The binder covers a patch of acyl-homoserine-lactone synthase from Shinella where an exposed strand edge runs beside hydrophobic side chains, with lysines around the rim. All structures and binding outcomes here are computed, and none has been checked by experiment.

Target: MLTTLTKNDRTCAVYEEMLRGRARIFQDRMNWDVSVHDGKEVDWYDLNADPIYIVALNGDGHVVGSLRVLPTVGPTMLAREFRTVFRKSIDVQCPTTWECTRFCVHSSLNGGAVRHFNVSAKLLSGLCELALQSGIKHIIAVYEPSMERLYRRLGWSPKCISTSWPWLRRTCCGLWDVTRDAAHALRQRASEC

Starting binder, 63 residues: MKEEFEKKLIEIYDTADKEVKFEETDDTYIASYIEKDKDTVALFRFTFDKKLELLSFKLRDIN

Predicted complex (target, then binder):
Amino acid sequence: MLTTLTKNDRTCAVYEEMLRGRARIFQDRMNWDVSVHDGKEVDWYDLNADPIYIVALNGDGHVVGSLRVLPTVGPTMLAREFRTVFRKSIDVQCPTTWECTRFCVHSSLNGGAVRHFNVSAKLLSGLCELALQSGIKHIIAVYEPSMERLYRRLGWSPKCISTSWPWLRRTCCGLWDVTRDAAHALRQRASEC
Amino acid sequence: MKEEFEKKLIEIYDTADKEVKFEETDDTYIASYIEKDKDTVALFRFTFDKKLELLSFKLRDIN
Repeated sequence: MLTTLTKNDRTCAVYEEMLRGRARIFQDRMNWDVSVHDGKEVDWYDLNADPIYIVALNGDGHVVGSLRVLPTVGPTMLAREFRTVFRKSIDVQCPTTWECTRFCVHSSLNGGAVRHFNVSAKLLSGLCELALQSGIKHIIAVYEPSMERLYRRLGWSPKCISTSWPWLRRTCCGLWDVTRDAAHALRQRASEC
Repeated sequence: MKEEFEKKLIEIYDTADKEVKFEETDDTYIASYIEKDKDTVALFRFTFDKKLELLSFKLRDIN
């Protein structure tokens, strides 16, 4: 099951469980853009931007994965935290383009590749559907190249705009087209889970 | 070189169905196109060096 949260949902139990799940996934990465307090991973964008969250719940109502969307007409991680990561200047500020951030599957202890794929399919189906219904034409995101196979299997792959400098962790900046065909392919994959 | 640039743009960035405007400076190749949607006119601009390596990408509302 999917639910959508905004800044108005900061006091709900699902929102807190999402932040605790983010902490479990990101705390051990020792990344420069991660801050964990009281078992929750909260950053500047959660507090000061205009985020939209898509959260996947299991049959027991527990959070199994989430992602965060930022409008590119506002502050983005691509323009700030990732400004120096990519070899090339990337300038995205458009009302019809969203940035996807903090994509994570929370169940590493229950993690087979099959479970990770099923949660990812649901989250990305929800993202594409919400974006399509909201008049969004593109998603921009930073992703690890290891995720390319997953996107291809789902039928929703990005155009790679740029790759990180060779001395940094290998990452890519991708641009996804939001289309009815993509939403259909993702919906089909999510229903098969 | 110009033909190679146009082919690269189509293959990598999927621009075959776009009305792409091509420009050339002393140091760069520039490709741009627009997408219109209601109140938004999204400009896509790719700037490449003469070796056909991407220097910058811009996606902006110009309306």

The binder's fourth strand pairs backbone to backbone with target S89, D91 and Q93. From that strand, binder F57 rests on target V92 and I161, and L59 on V92 and T97. Substitutions always refer to the binder, and each mutant is built on the incumbent, the best design so far.

What does D37K+F44V+K58R+L59V do to binding? Prediction: a steep decline, with no reliable binding pose. K37 replaces a salt bridge to target K137 with a like charge, while the valines shorten side chains that met target H138, V92 and T97. Any of these could be responsible.

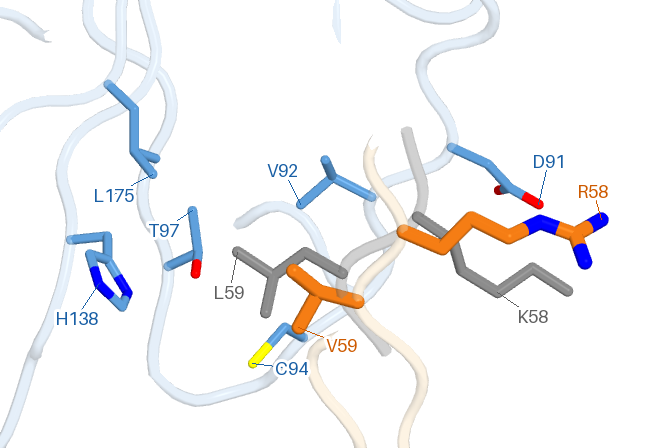
L59V and K58R near target D91, V92 and T97, with old side chains gray, new ones orange and target residues blue. Only one of the repeated predictions is pictured each time, with dashes for its possible hydrogen bonds; the text follows the consensus of the predictions, so the two can differ.

Does E6K+I12H+D37S gain or lose affinity? Prediction: it gains, becoming the incumbent. S37 gives up the salt bridge to target K137, while binder E35 now packs against target H138 and R60 against D91. K6 has no lasting target contact and H12 only grazes target K159, so the source of the gain is unclear.

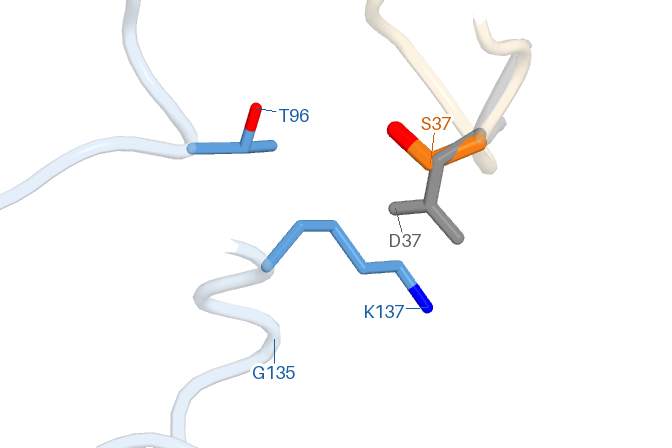
D37S beside target T96 and K137.

Could E35L+S56A+L59F cost the binder some grip? Prediction: yes, badly, and no dependable pose emerges. Leucine cannot make E35's hydrogen bond to target H138, and phenylalanine may be too bulky for the space by target V92 and T97.

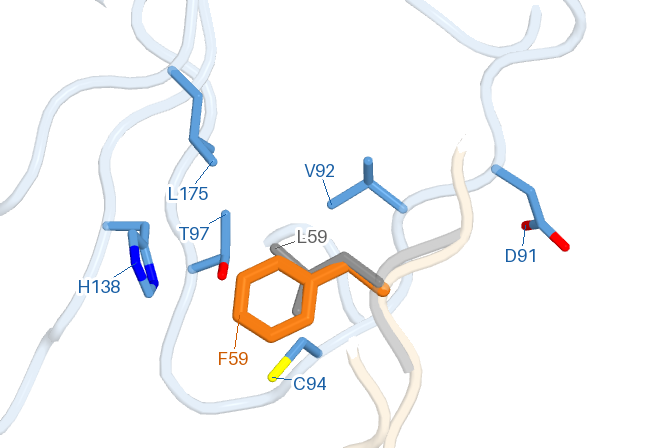
L59F among target V92, T97 and H138.

Would H12N+E35D+F57L hurt binding? Prediction: yes, severely, leaving the pose uncertain. Both E35D and F57L shorten contacting side chains, which may then fall short of target H138 and V92 respectively.

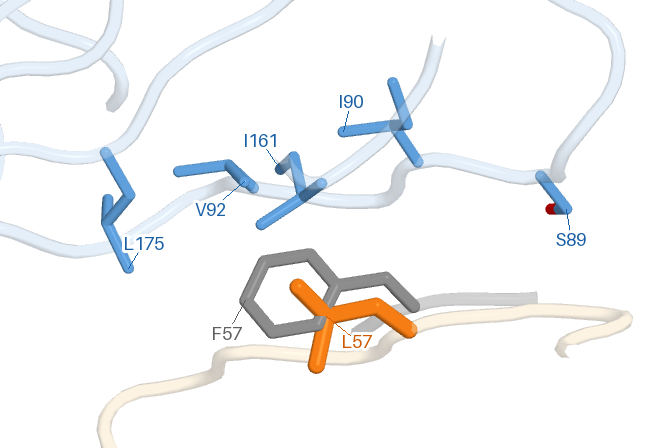
F57L near target V92 and I161.

How does H12R+A16E+S56K affect binding? Prediction: essentially no change, so the incumbent stays. R12 still just brushes target K159, E16 makes no stable contact, and K56 lies against target S89 as serine did. These positions appear to have some latitude.

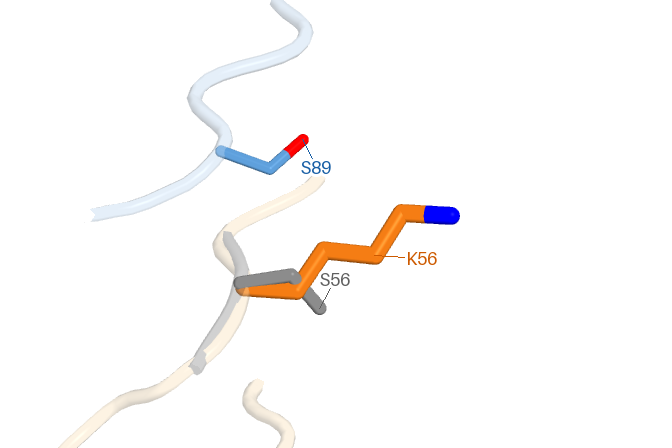
S56K next to target S89.

Does affinity rise or fall with Y13H+L55E+F57Y+R60G? Prediction: it falls sharply, without a credible pose. Binder Y13 and F57 both leaned on target I161, and their replacements bring more polarity to that greasy spot. Glycine also removes R60's salt bridge to target D91 and may loosen the pairing strand.

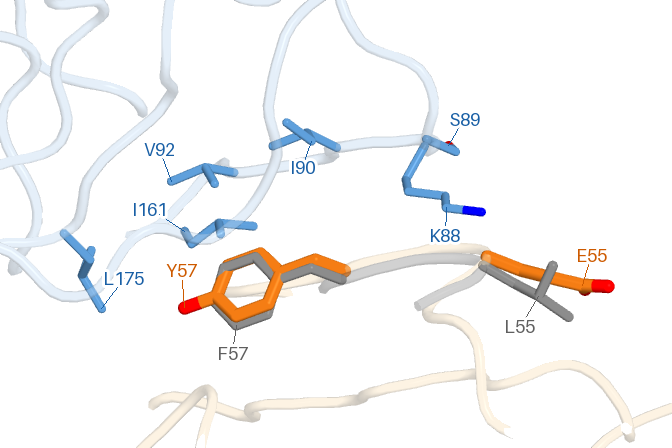
F57Y and L55E near target K88, S89, V92 and I161.

Could F57L+K58E+D61E loosen the grip? Prediction: yes, greatly. L57 keeps its backbone hydrogen bonds but loses target V92, E58 puts a negative charge near target D91, and E61 still meets P95. Binder Y13 also comes off target I161. Strand pairing alone seems insufficient.

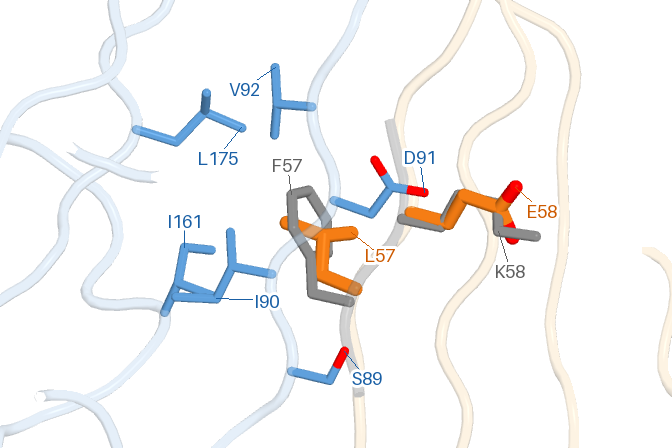
F57L and K58E near target D91, V92 and I161.

Would L9I+D61N weaken binding? Prediction: no, it improves it, and this mutant takes over. I9 makes no lasting target contact, and N61 rests on target P95 as aspartate did. Binder S37 settles against target K137, and L55 replaces L54 against K88. These small shifts do not clearly explain the gain.

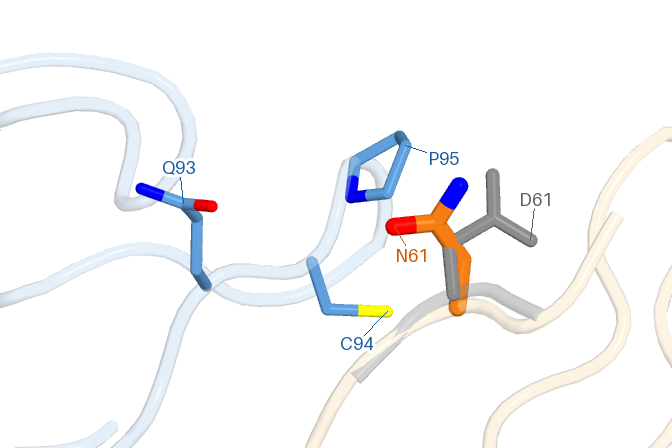
D61N beside target Q93 and P95.

What is the effect of Y13M+D14T+L59F? Prediction: a large decline, with no trustworthy pose. T14 removes a like-charge encounter with target D177, but M13 gives up the ring that lay on I161, and F59 again risks crowding V92 and T97.

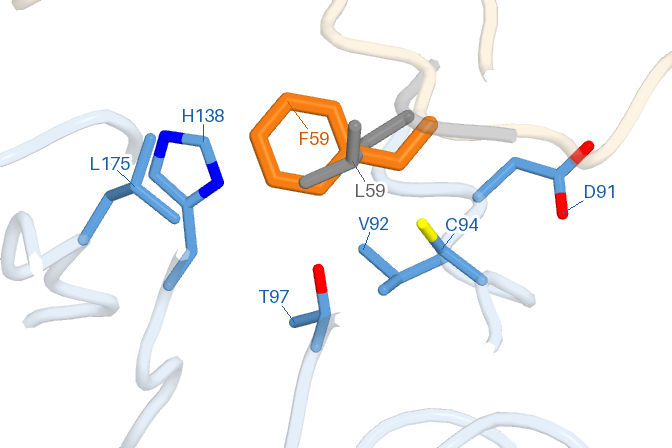
L59F facing target V92 and T97.

Does F57D+N61Q gain or lose affinity? Prediction: it loses heavily, and no convincing pose forms. Q61 merely lengthens an amide by target P95. The likelier cause is D57, which offers a charge to the hydrophobic target V92 and I161.

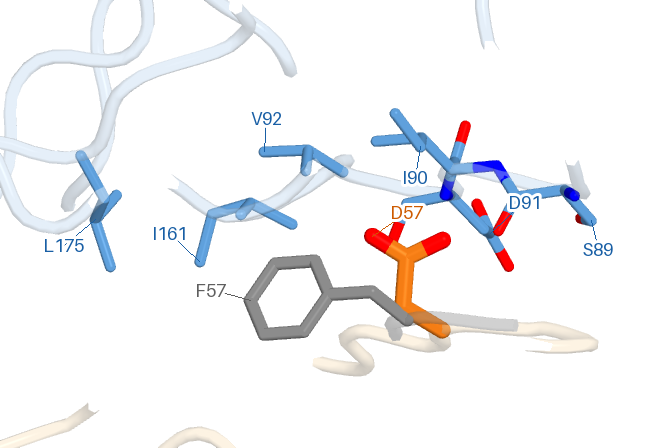
F57D near target V92 and I161, with the mutant laid onto the earlier design's pose.

Could R45E+L54D+K58S+R60T cost some grip? Prediction: no, the grip tightens, giving a new incumbent. D54 forms a salt bridge to target K88, which L54 only skimmed. Binder Y13 gains a hydrogen bond to that lysine, and D14 now pairs with target K159, clear of D177. These gains apparently outweigh losing R60's bonds to target D91 and Q93. E45 and S58 contribute little direct contact.

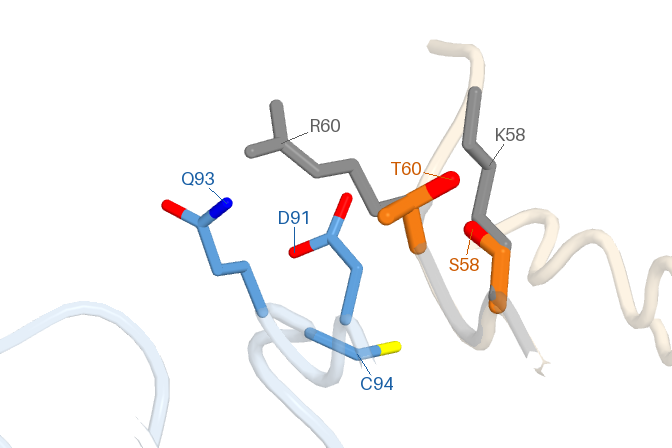
R60T and K58S beside target D91 and Q93.

Would Y13E+L55G+F57D+L59I hurt the grip? Prediction: yes, drastically, with no reliable pose. Acids replace both rings that covered target I161, and flexible glycine enters the strand where it pairs with target S89. The effect of I59 cannot be separated out.

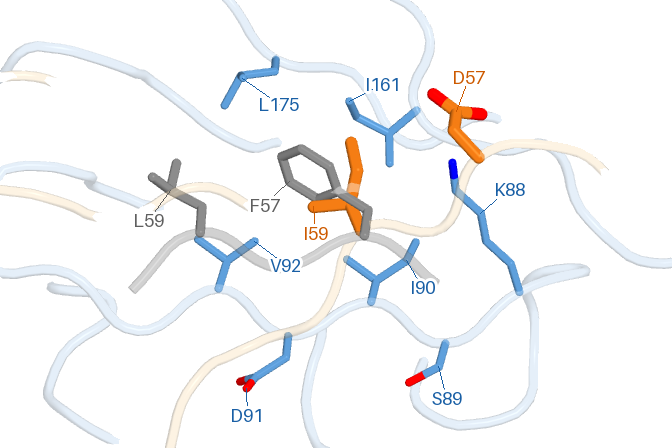
L59I and F57D near target V92 and I161, with the mutant overlaid on the earlier design's pose.

What does T28E+S37D+L55I do to binding? Prediction: a marked decline. E28 has no steady contact, and D37 restores the salt bridge to target K137. However, I55 loses the backbone hydrogen bond to target S89, and the Y13 and D14 bonds to target K88 and K159 disappear. A new backbone bond from binder N61 to target Q93 does not compensate.

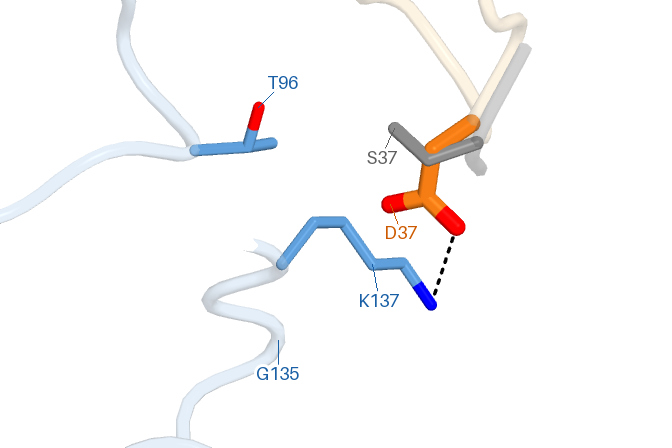
S37D near target T96 and K137.

Does K8R+I9L+D54L+S58K raise or lower affinity? Prediction: it lowers it greatly. R8 and L9 make no lasting target contact, and K58 packs against target D91. L54 reaches target K88 through packing and a backbone hydrogen bond, but cannot form the salt bridge. The polar bonds of binder Y13 and D14 also vanish, suggesting that these rim contacts are linked.

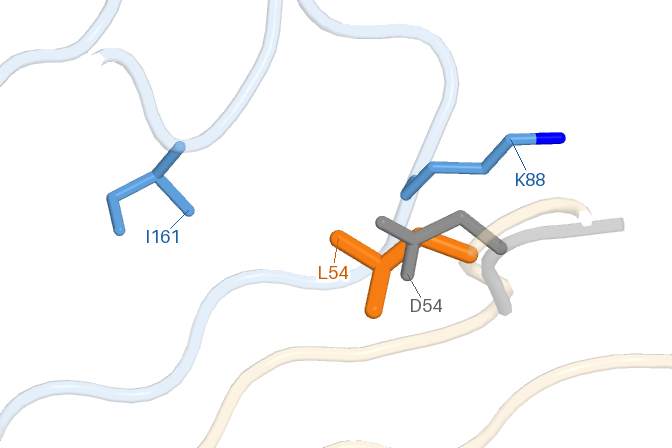
D54L by target K88 and I161.

Could Y13F+D54P+S56D loosen the binder's hold? Prediction: yes, by a wide margin. F13 lacks the hydroxyl for target K88 and shifts from I161 to K159, which binder D14 loses. P54 touches K88 without a charge to match it, and D56 scarcely meets target S89.

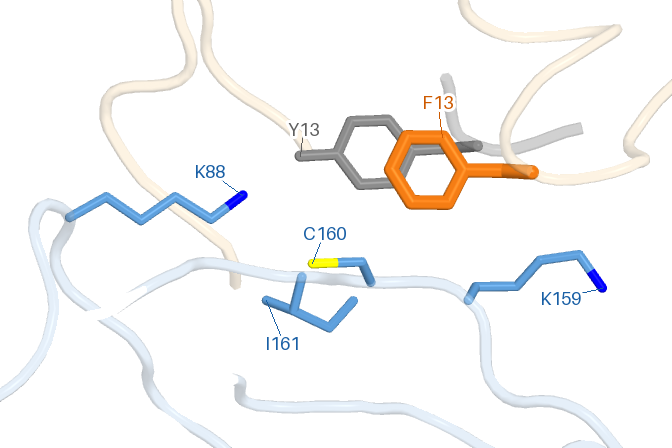
Y13F among target K88, K159 and I161.

Would D14G+D54L+T60R hurt binding? Prediction: yes, it weakens it. R60 regains its salt bridge to target D91 and L54 packs against K88 and I161, but the salt bridges to K88 and K159 go, along with binder Y13's hydrogen bond. The trade appears unfavorable.

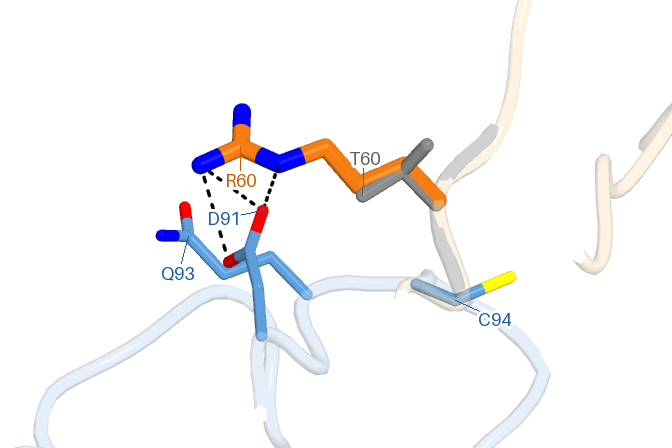
T60R beside target D91 and Q93.

How does Y13R+E35P+A42V+F44L affect binding? Prediction: a severe decline, with the pose unresolved. R13 brings positive charge toward target K88. Proline removes E35's hydrogen bond to target H138 and may disrupt the binder's second strand, while L44 removes the ring that met the same histidine.

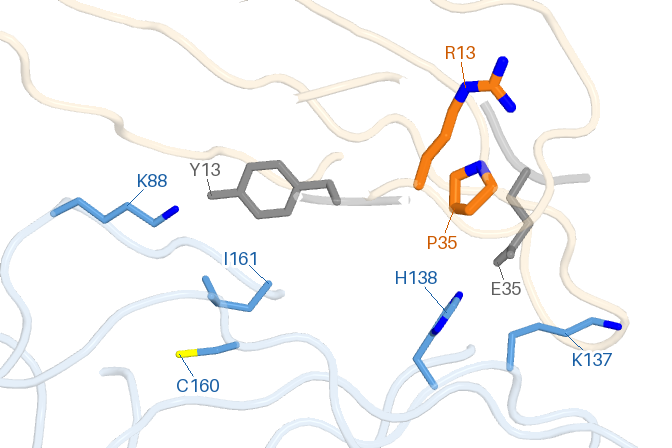
Y13R and E35P near target K88, H138 and I161, with the mutant placed on the earlier design's pose.

Does Y13R+S37R+D54S+L59R gain or lose affinity? Prediction: it loses a great deal, and no dependable pose is found. R13 and R37 risk repulsion from target K88 and K137, S54 drops a salt bridge, and R59 puts a charge where leucine covered target V92.

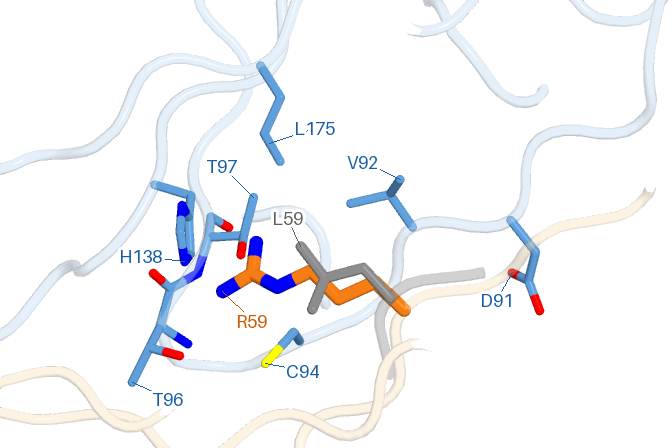
L59R near target V92 and T97, with the mutant superposed on the earlier design's pose.

The best design overall combines E6K+I12H+D37S, L9I+D61N and R45E+L54D+K58S+R60T. It is predicted to bind far better than the start, with a confidently modelled interface.

Final binder: MKEEFKKKIIEHYDTADKEVKFEETDDTYIASYIEKSKDTVALFEFTFDKKLEDLSFSLTNIN

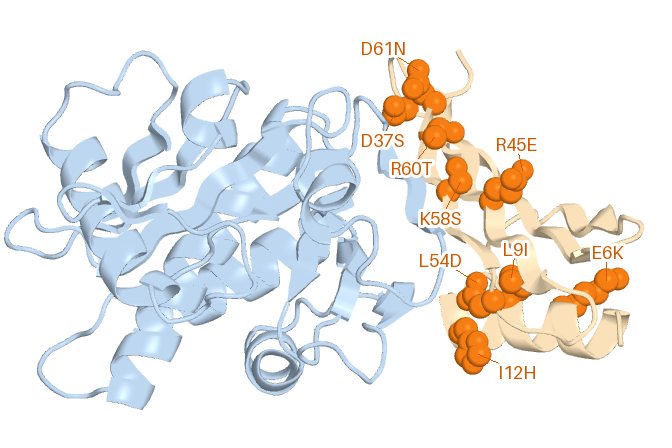
The whole final complex, with the target pale blue, the binder pale orange and side chains that differ from the start as orange spheres.

The predictions favor a binder strand that pairs with target S89 and D91 and extends to Q93, with L55, F57 and L59 supplying the backbone hydrogen bonds. Its hydrophobic side chains should fit closely: phenylalanine at 57 over target V92 and I161, and leucine at 59 over V92 and T97. Every mutant altering either position fares much worse, though each carries other substitutions too.

Around that core, the predictions favor acids at binder 54 and 14 for target K88 and K159, and tyrosine at 13, whose ring covers I161 while its hydroxyl can reach K88. Binder E35 and F44 meet target H138, and N61 rests on P95. Salt bridges from binder 37 and 60 appear dispensable, and 12 and 56 accept some variation. The changes to avoid are charge in the hydrophobic core, positive residues facing the target's lysines, glycine or proline in the contacting strands, and any new contact that comes at the expense of the bonds to K88 and K159.